Target, a carrier domain-containing protein from Roseobacteraceae: MCIQKIKSITADILFLDDPAEIEDAKPFEDIGFTSIDFIDLCYELQQQIDPRIKPEELWPVNHFSTDPTLFADGKWTKTGWSRVQTALDIEADDPLPPQQLTRYWTPAFCAKQVEAVIGG

Starting nanobody, numbered sequentially along the chain: QVQLAESGGGLVQAGGSLRLSCAASGRTENVFINGWFRQAPGKERDFVAGILLKSGKTYYADSVKGRFTITRDNYKNTLYLQMDSLKPEDTAVYYCKGYEALGLPPDFREVWGQGTLVTVSS

Predicted complex (target, then binder):
Amino acid sequence: MCIQKIKSITADILFLDDPAEIEDAKPFEDIGFTSIDFIDLCYELQQQIDPRIKPEELWPVNHFSTDPTLFADGKWTKTGWSRVQTALDIEADDPLPPQQLTRYWTPAFCAKQVEAVIGG
Amino acid sequence: QVQLAESGGGLVQAGGSLRLSCAASGRTENVFINGWFRQAPGKERDFVAGILLKSGKTYYADSVKGRFTITRDNYKNTLYLQMDSLKPEDTAVYYCKGYEALGLPPDFREVWGQGTLVTVSS
Repeated sequence: MCIQKIKSITADILFLDDPAEIEDAKPFEDIGFTSIDFIDLCYELQQQIDPRIKPEELWPVNHFSTDPTLFADGKWTKTGWSRVQTALDIEADDPLPPQQLTRYWTPAFCAKQVEAVIGG
Repeated sequence: QVQLAESGGGLVQAGGSLRLSCAASGRTENVFINGWFRQAPGKERDFVAGILLKSGKTYYADSVKGRFTITRDNYKNTLYLQMDSLKPEDTAVYYCKGYEALGLPPDFREVWGQGTLVTVSS
């Protein structure tokens, strides 16, 4: 039940009383998260779930984009896009730049990443 | 290049008090300092206290709760740790921790201070 705790933390960050207002598939950017809110989310996950949780565990796309075999000249390579598609569960769409992938950073995705950390 | 620096450490008798400060240097507008950790000799680095940037909610390790107080001066972007009723087991190098948010989407990097030694004598 990582998703329920993540929704509770998200609601607290946004000063909402009811975690049910947080939709599992709605991007954090669409509910108004700023850089400060993401930092506080990561911090709360470390405190309330597991101190091993780090930003790169929660959003791996930034890490992928630093590897020239995956991302070069402002574009995903074929291998890079395949890695992104696997990580984000994206079906056969045209490649998207990293700035447009944050729409996949949802409470449900966050729960998946957190569970991977604690299950590892 | 962002660097965090702790100050205020030193030698103090048991029962005494110290106040630690942590500030960032360099490009600081995307740096957010929000936690204190400590490392005793031969031990792993342990959480001491933390503060949420938006709400100001605080967290304390059980071993320091009621004795230590974390505060943050948003204007100066400075983090403080008031340590009262110090015990010999509080002896450690104390580190501040923060995050640097770079890029779009934000690439959150942990940033650590170099540490300041606190020694509590019996």

All structures and outcomes here are computed, so every statement about binding is a prediction from a modeled interface.

## Trial 1: Positions 55 and 59

With S55->K and Y59->W in CDR2, predicted binding is weaker than for the starting design, our first template. K55 adds a salt bridge to target D12. W59 still lies against target Y43, E44 and Q47, but loses the hydrogen bond that tyrosine makes to E44. That loss may outweigh the new bridge.

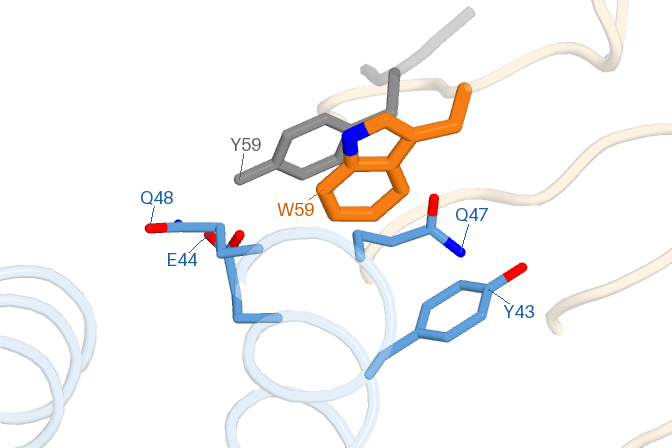
Y59->W beside target Y43, E44 and Q47, with the old side chain gray, the new one orange and target residues blue. In every panel, a dashed line is a polar contact in that particular model; the text counts only contacts that most of the models share.

## Trial 2: Positions 53 and 110

L53->R in CDR2 and E110->D in CDR3 are predicted to impair binding greatly. R53 keeps target I36 and the backbone hydrogen bond to D40, but loses I39. The shorter D110 gives up a salt bridge and holds no lasting contact with the target. Either change could be responsible.

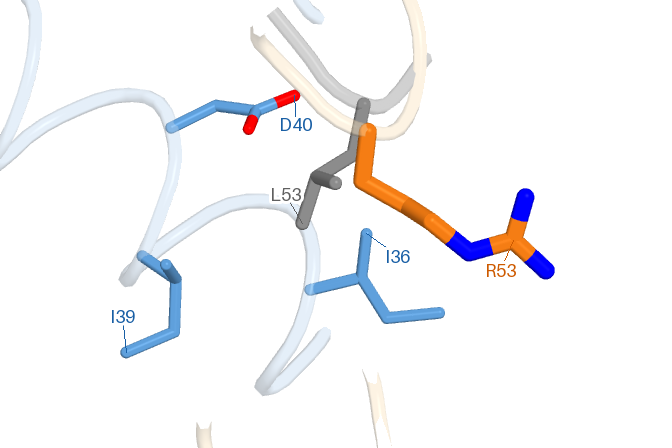
L53->R near target I36, I39 and D40.

## Trial 3: Positions 32, 52 and 101

F32->R, L52->Y and A101->V, one in each CDR, leave the design far less likely to bind, by the model. No reliable pose emerges, so there are no new contacts to read. In the template, F32 covers target I36 and I39, while L52 sits against D40, Y43 and E44. A charge at the first site or extra bulk at the second may fit poorly.

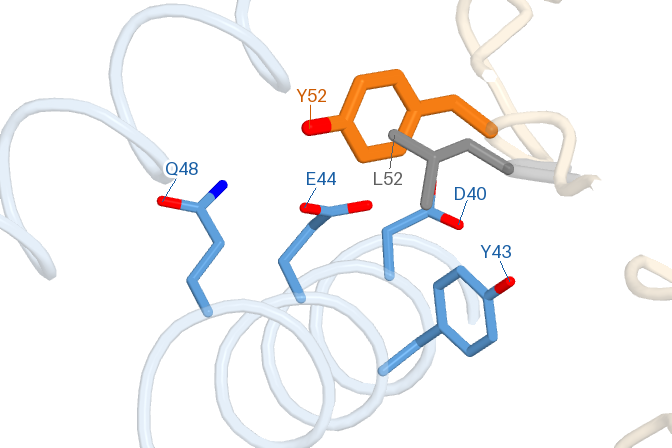
L52->Y with target D40, Y43 and E44.

## Trial 4: Positions 53 and 59

The pair L53->E and Y59->W is far inferior by the score. E53 loses target I39, and W59 loses both contact with target Y43 and the hydrogen bond to E44. As in trial 1, tryptophan appears to be a poor substitute for the tyrosine.

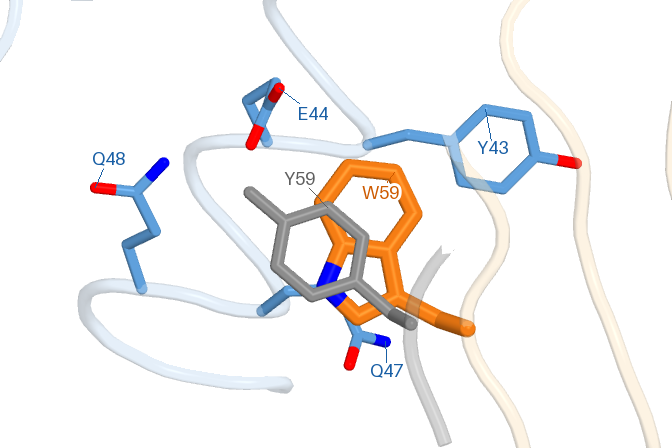
Y59->W among target Y43, E44, Q47 and Q48.

## Trial 5: Positions 52 and 59

L52->V with Y59->F is predicted to impair binding. Both residues keep their neighbors, but phenylalanine has no hydroxyl to offer target E44, and binder K57 also loses its salt bridge to that glutamate. Together with the tryptophan trials, this suggests that polar contacts to E44 matter.

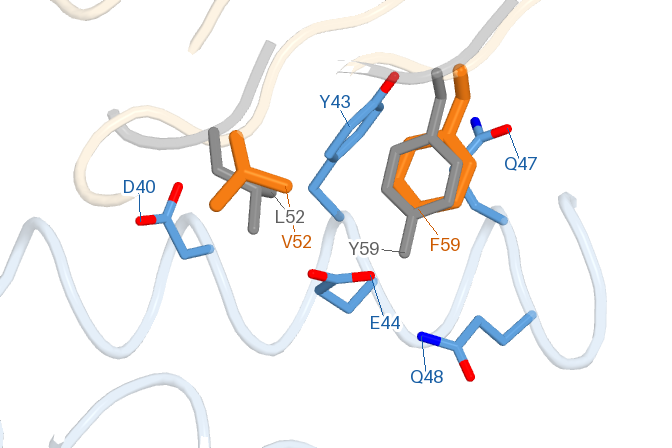
Y59->F and L52->V beside target D40, Y43, E44 and Q47.

## Trial 6: Positions 35 and 104

After G35->R in CDR1 and L104->F in CDR3, predicted binding is about the same, and the template stays. R35 reaches target Y43 and hydrogen-bonds to Q46, while binder Y99 loses its own bond to Q46. F104 meets target E29, F33, T34 and W105, where leucine only grazed Q99. Added contacts need not bring a net gain.

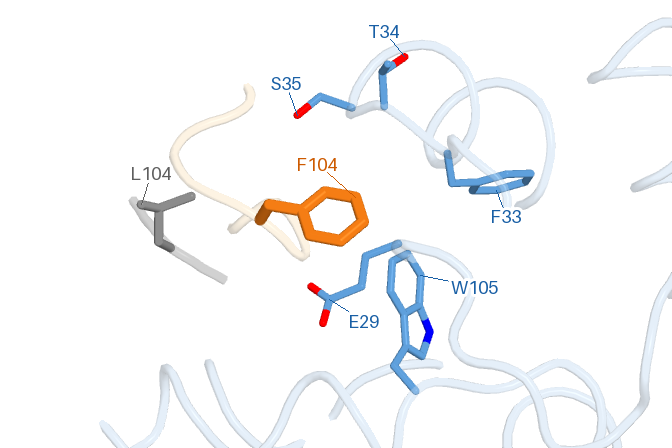
L104->F near target E29, F33, T34 and W105, with the old binder laid onto the new pose.

## Trial 7: Positions 53, 99 and 104

L53->D, Y99->V and L104->F together make little difference to the score. D53 loses target I39, while V99 in CDR3 trades target P55 and the Q46 hydrogen bond for I36, keeping I39. F104 now rests on target Q99. A charge at binder position 53 is therefore tolerable in some combinations.

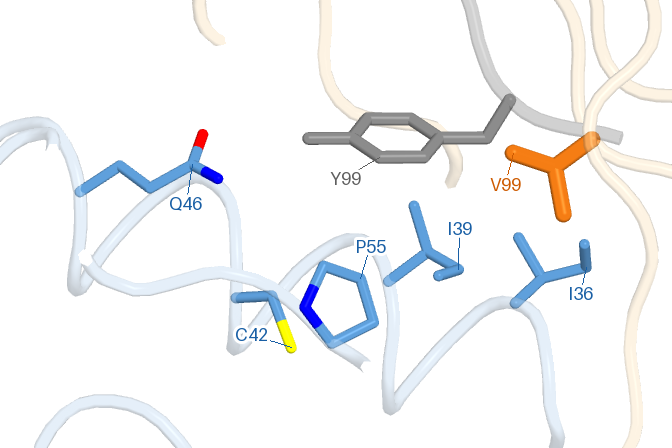
Y99->V with target I36, I39, Q46 and P55.

## Trial 8: Positions 54 and 105

Predicted binding is much weaker with K54->F in CDR2 and P105->S in CDR3. F54 retains target F15 and the backbone bond to D40, but cannot form lysine's salt bridge to D37. S105 picks up target F38. The missing charge pair is a plausible cause, though it is not tested alone.

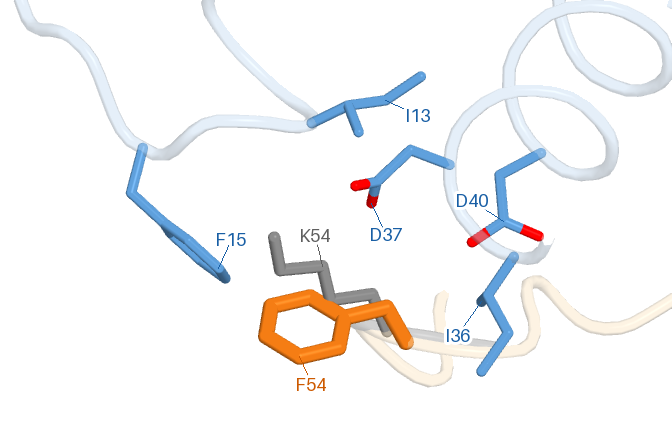
K54->F beside target F15, D37 and D40.

## Trial 9: Positions 52 and 107

By the model, L52->F and D107->P make the design much less likely to bind. F52 keeps leucine's neighbors and P107 still touches target N62, but binder K57 loses its bridge to target E44 and Y59 slips off Q47. The larger ring may displace nearby CDR2 residues, or proline may constrain CDR3.

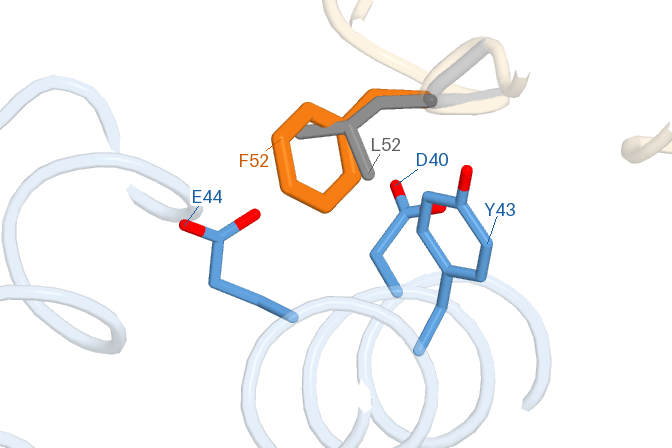
L52->F against target D40, Y43 and E44.

## Trial 10: Positions 53 and 101

L53->F with A101->L is inferior by the score. F53 loses target I39, while L101 reaches S35 and I39, where alanine only brushed S35. Further along CDR3, binder P106 loses its backbone hydrogen bond to target N62, so the loop may struggle to accommodate the added bulk.

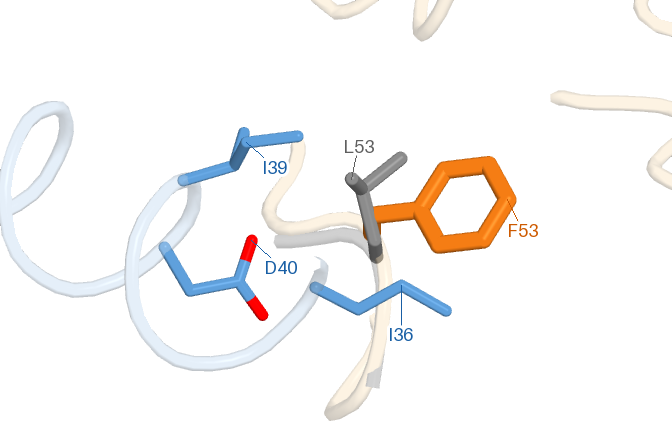
L53->F next to target I36, I39 and D40.

## Trial 11: Positions 103 and 106

G103->R and P106->G in CDR3 are predicted to improve binding, and both enter the template. The contacts do not explain this. Neither residue at 103 engages the target consistently, and G106 exchanges the bond to target N62 for faint contact with S35, F38, N62 and W105. Glycine may give the loop more freedom.

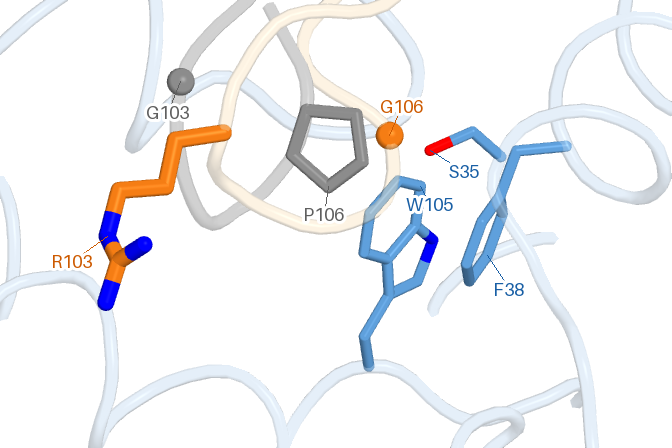
P106->G and G103->R, with target S35, F38 and W105.

## Trial 12: Positions 53 and 101

On this template, L53->F and A101->L make predicted binding stronger, and both are carried forward. F53 preserves leucine's contacts with target I36, I39 and D40. L101 settles against target S35 and I36, and the backbone of binder G106 gains a hydrogen bond to S35. The same pair scored worse in trial 10, so its effect depends on the changes at 103 and 106.

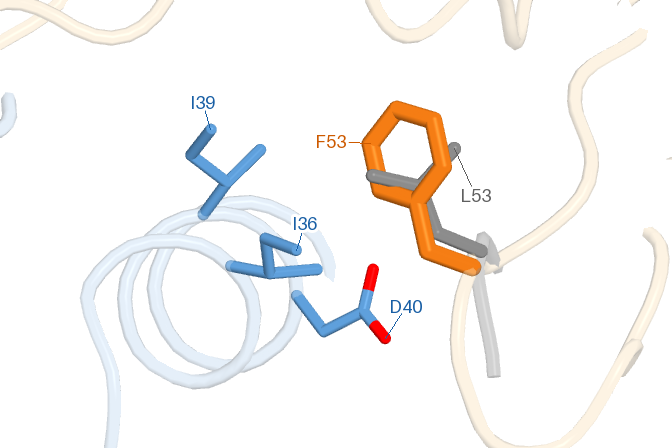
L53->F alongside target I36, I39 and D40.

## Trial 13: Positions 53 and 106

Two reversions, F53->L and G106->P, are predicted to impair binding severely. L53 loses some contact with target D40 but keeps its backbone bond. P106 touches target F38, W59 and W105, yet has no backbone NH to donate. Its bond to target S35 disappears, as does that of binder P105 to N62. These backbone bonds may be worth more than the added packing.

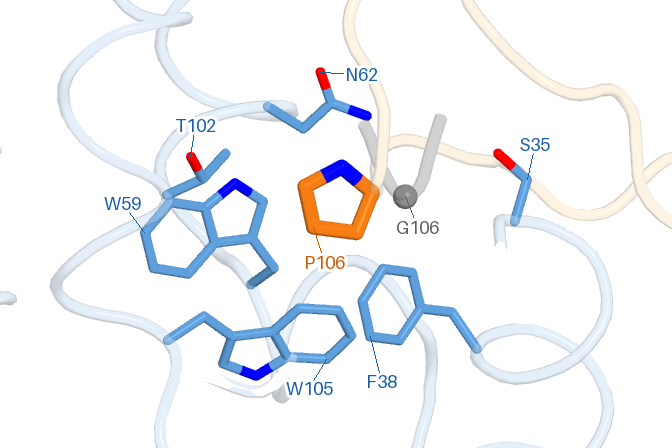
G106->P among target S35, F38, W59, N62 and W105.

## Trial 14: Positions 32, 105 and 108

With F32->L, P105->L and F108->V, the design is more likely to bind, by the model, and becomes the template. L32 keeps target I36, and V108 keeps I39 and P55 while releasing F38. L105 retains target T102 and the N62 backbone bond, and extends to E29, T34 and W105. Binder F47 and G50 also engage target Y43. Leucine's wider reach may help, but the three changes share the credit.

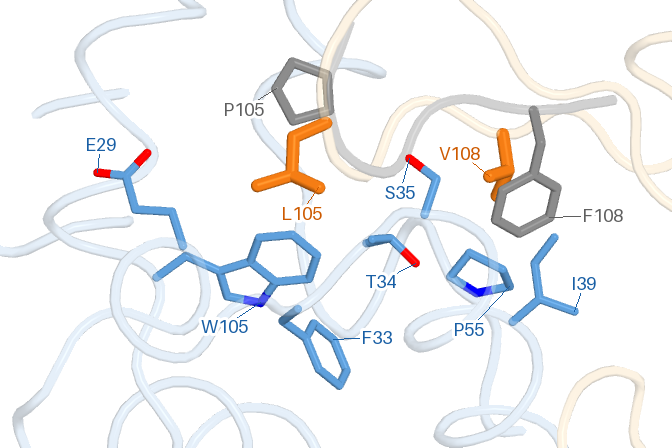
P105->L and F108->V with target E29, T34, I39, P55 and W105.

## Trial 15: Positions 32, 104 and 105

Predicted binding weakens with L32->I, L104->I and L105->I. I32 shifts from target I36 to I39, and I104 touches Q99. I105 keeps only target T34, losing E29, T102, W105 and the N62 bond. Isoleucine branches closer to the backbone than leucine, which may suit this site less well.

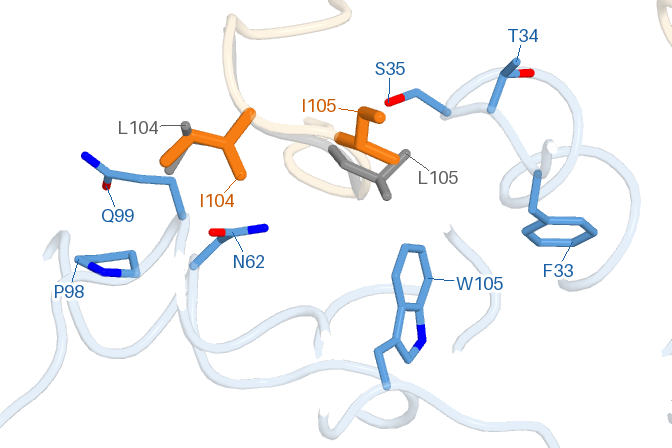
L105->I and L104->I near target T34, N62, Q99 and W105.

## Trial 16: Positions 29, 101 and 107

E29->S, L101->P and D107->L give a design that is far inferior by the score. Binder position 29 stays out of the interface, and L107 touches target N62 as aspartate did. P101 loses target I36 and only skims S35. That lost cover and proline's rigidity are possible causes.

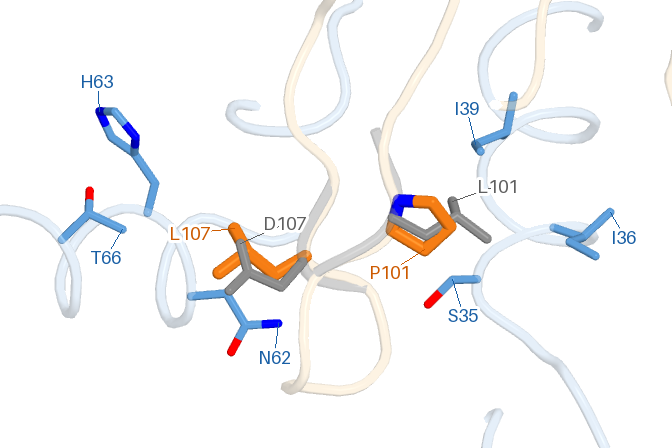
D107->L and L101->P with target S35, I36 and N62.

## Trial 17: Positions 53, 105 and 106

F53->L, L105->P and G106->F leave predicted binding essentially unchanged, and the template stands. L53 trades some contact with target D40 for I39, while P105 loses E29, T34 and W105. F106 covers target F33, T34, F38, T102 and W105 and keeps the backbone bonds to S35 and N62, perhaps compensating. Position 106 can evidently hold a large side chain here.

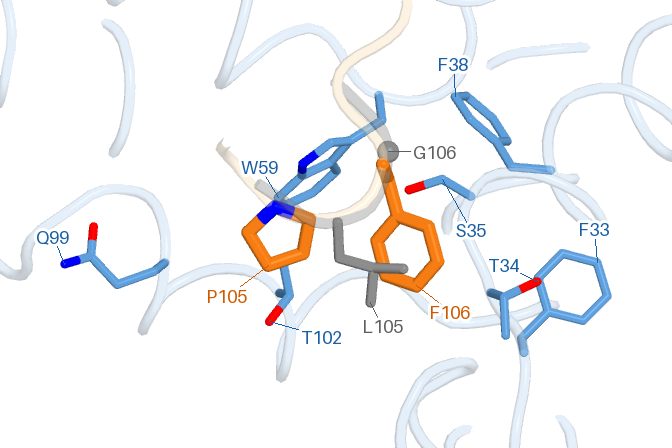
G106->F and L105->P beside target F33, T34, F38 and T102.

## Trial 18: Positions 53 and 99

F53->Y with Y99->F is about level with the template by the score and is not kept. Y53 retains target I36 and the backbone bond to D40, with less contact against that aspartate. F99 meets target I39 and P55 just as tyrosine does, so the hydroxyl at 99 seems dispensable.

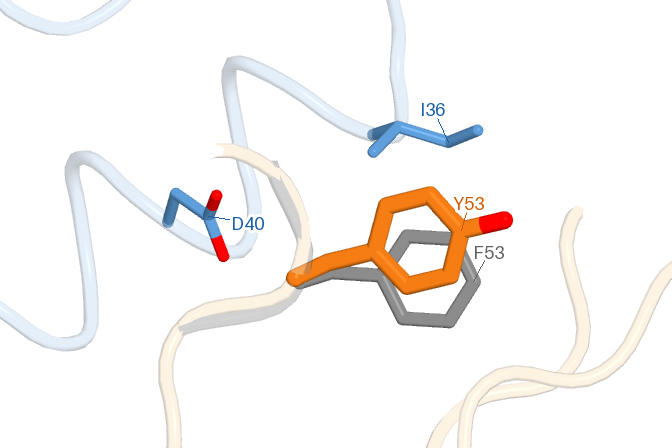
F53->Y near target I36 and D40.

## What this target wants

The best design comes from trial 14 and combines F32->L, L53->F, A101->L, G103->R, P105->L, P106->G and F108->V. Its modeled interface is confident, and its predicted binding is far stronger than at the start.

Final sequence: QVQLAESGGGLVQAGGSLRLSCAASGRTENVLINGWFRQAPGKERDFVAGILFKSGKTYYADSVKGRFTITRDNYKNTLYLQMDSLKPEDTAVYYCKGYELLRLLGDVREVWGQGTLVTVSS

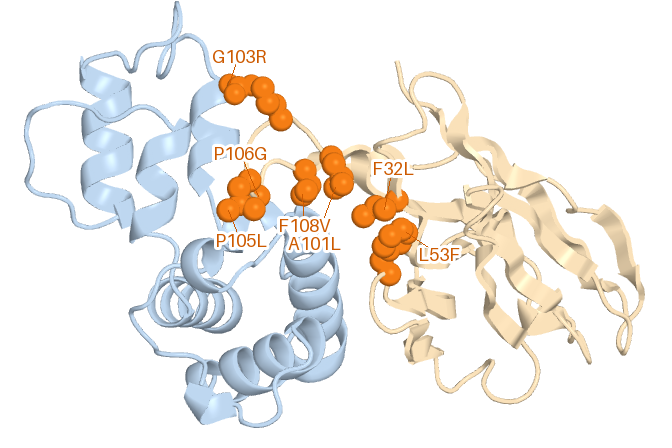
The final complex, with the target pale blue, the binder pale orange and side chains that differ from the start as orange spheres.

The predictions favor a CDR2 that complements the target's acidic helix: K54 paired with target D37, K57 and the Y59 hydroxyl with E44, and the backbone at 53 and 54 with D40. Leucine suits position 52, beside target Y43, which framework F47 also touches.

They also favor nonpolar cover from binder L32, F53 and L101 on target I36, and from Y99 and V108 on I39 and P55. In CDR3, they prefer leucine at 105, reaching target T34 and W105, and a residue at 106 whose backbone can bond to S35 and N62.

Although no change is tested alone, the predictions argue against aromatic rings at 52, removing the charge at 54 or the hydroxyl at 59, isoleucine at 105, and proline at 101, 106 or 107.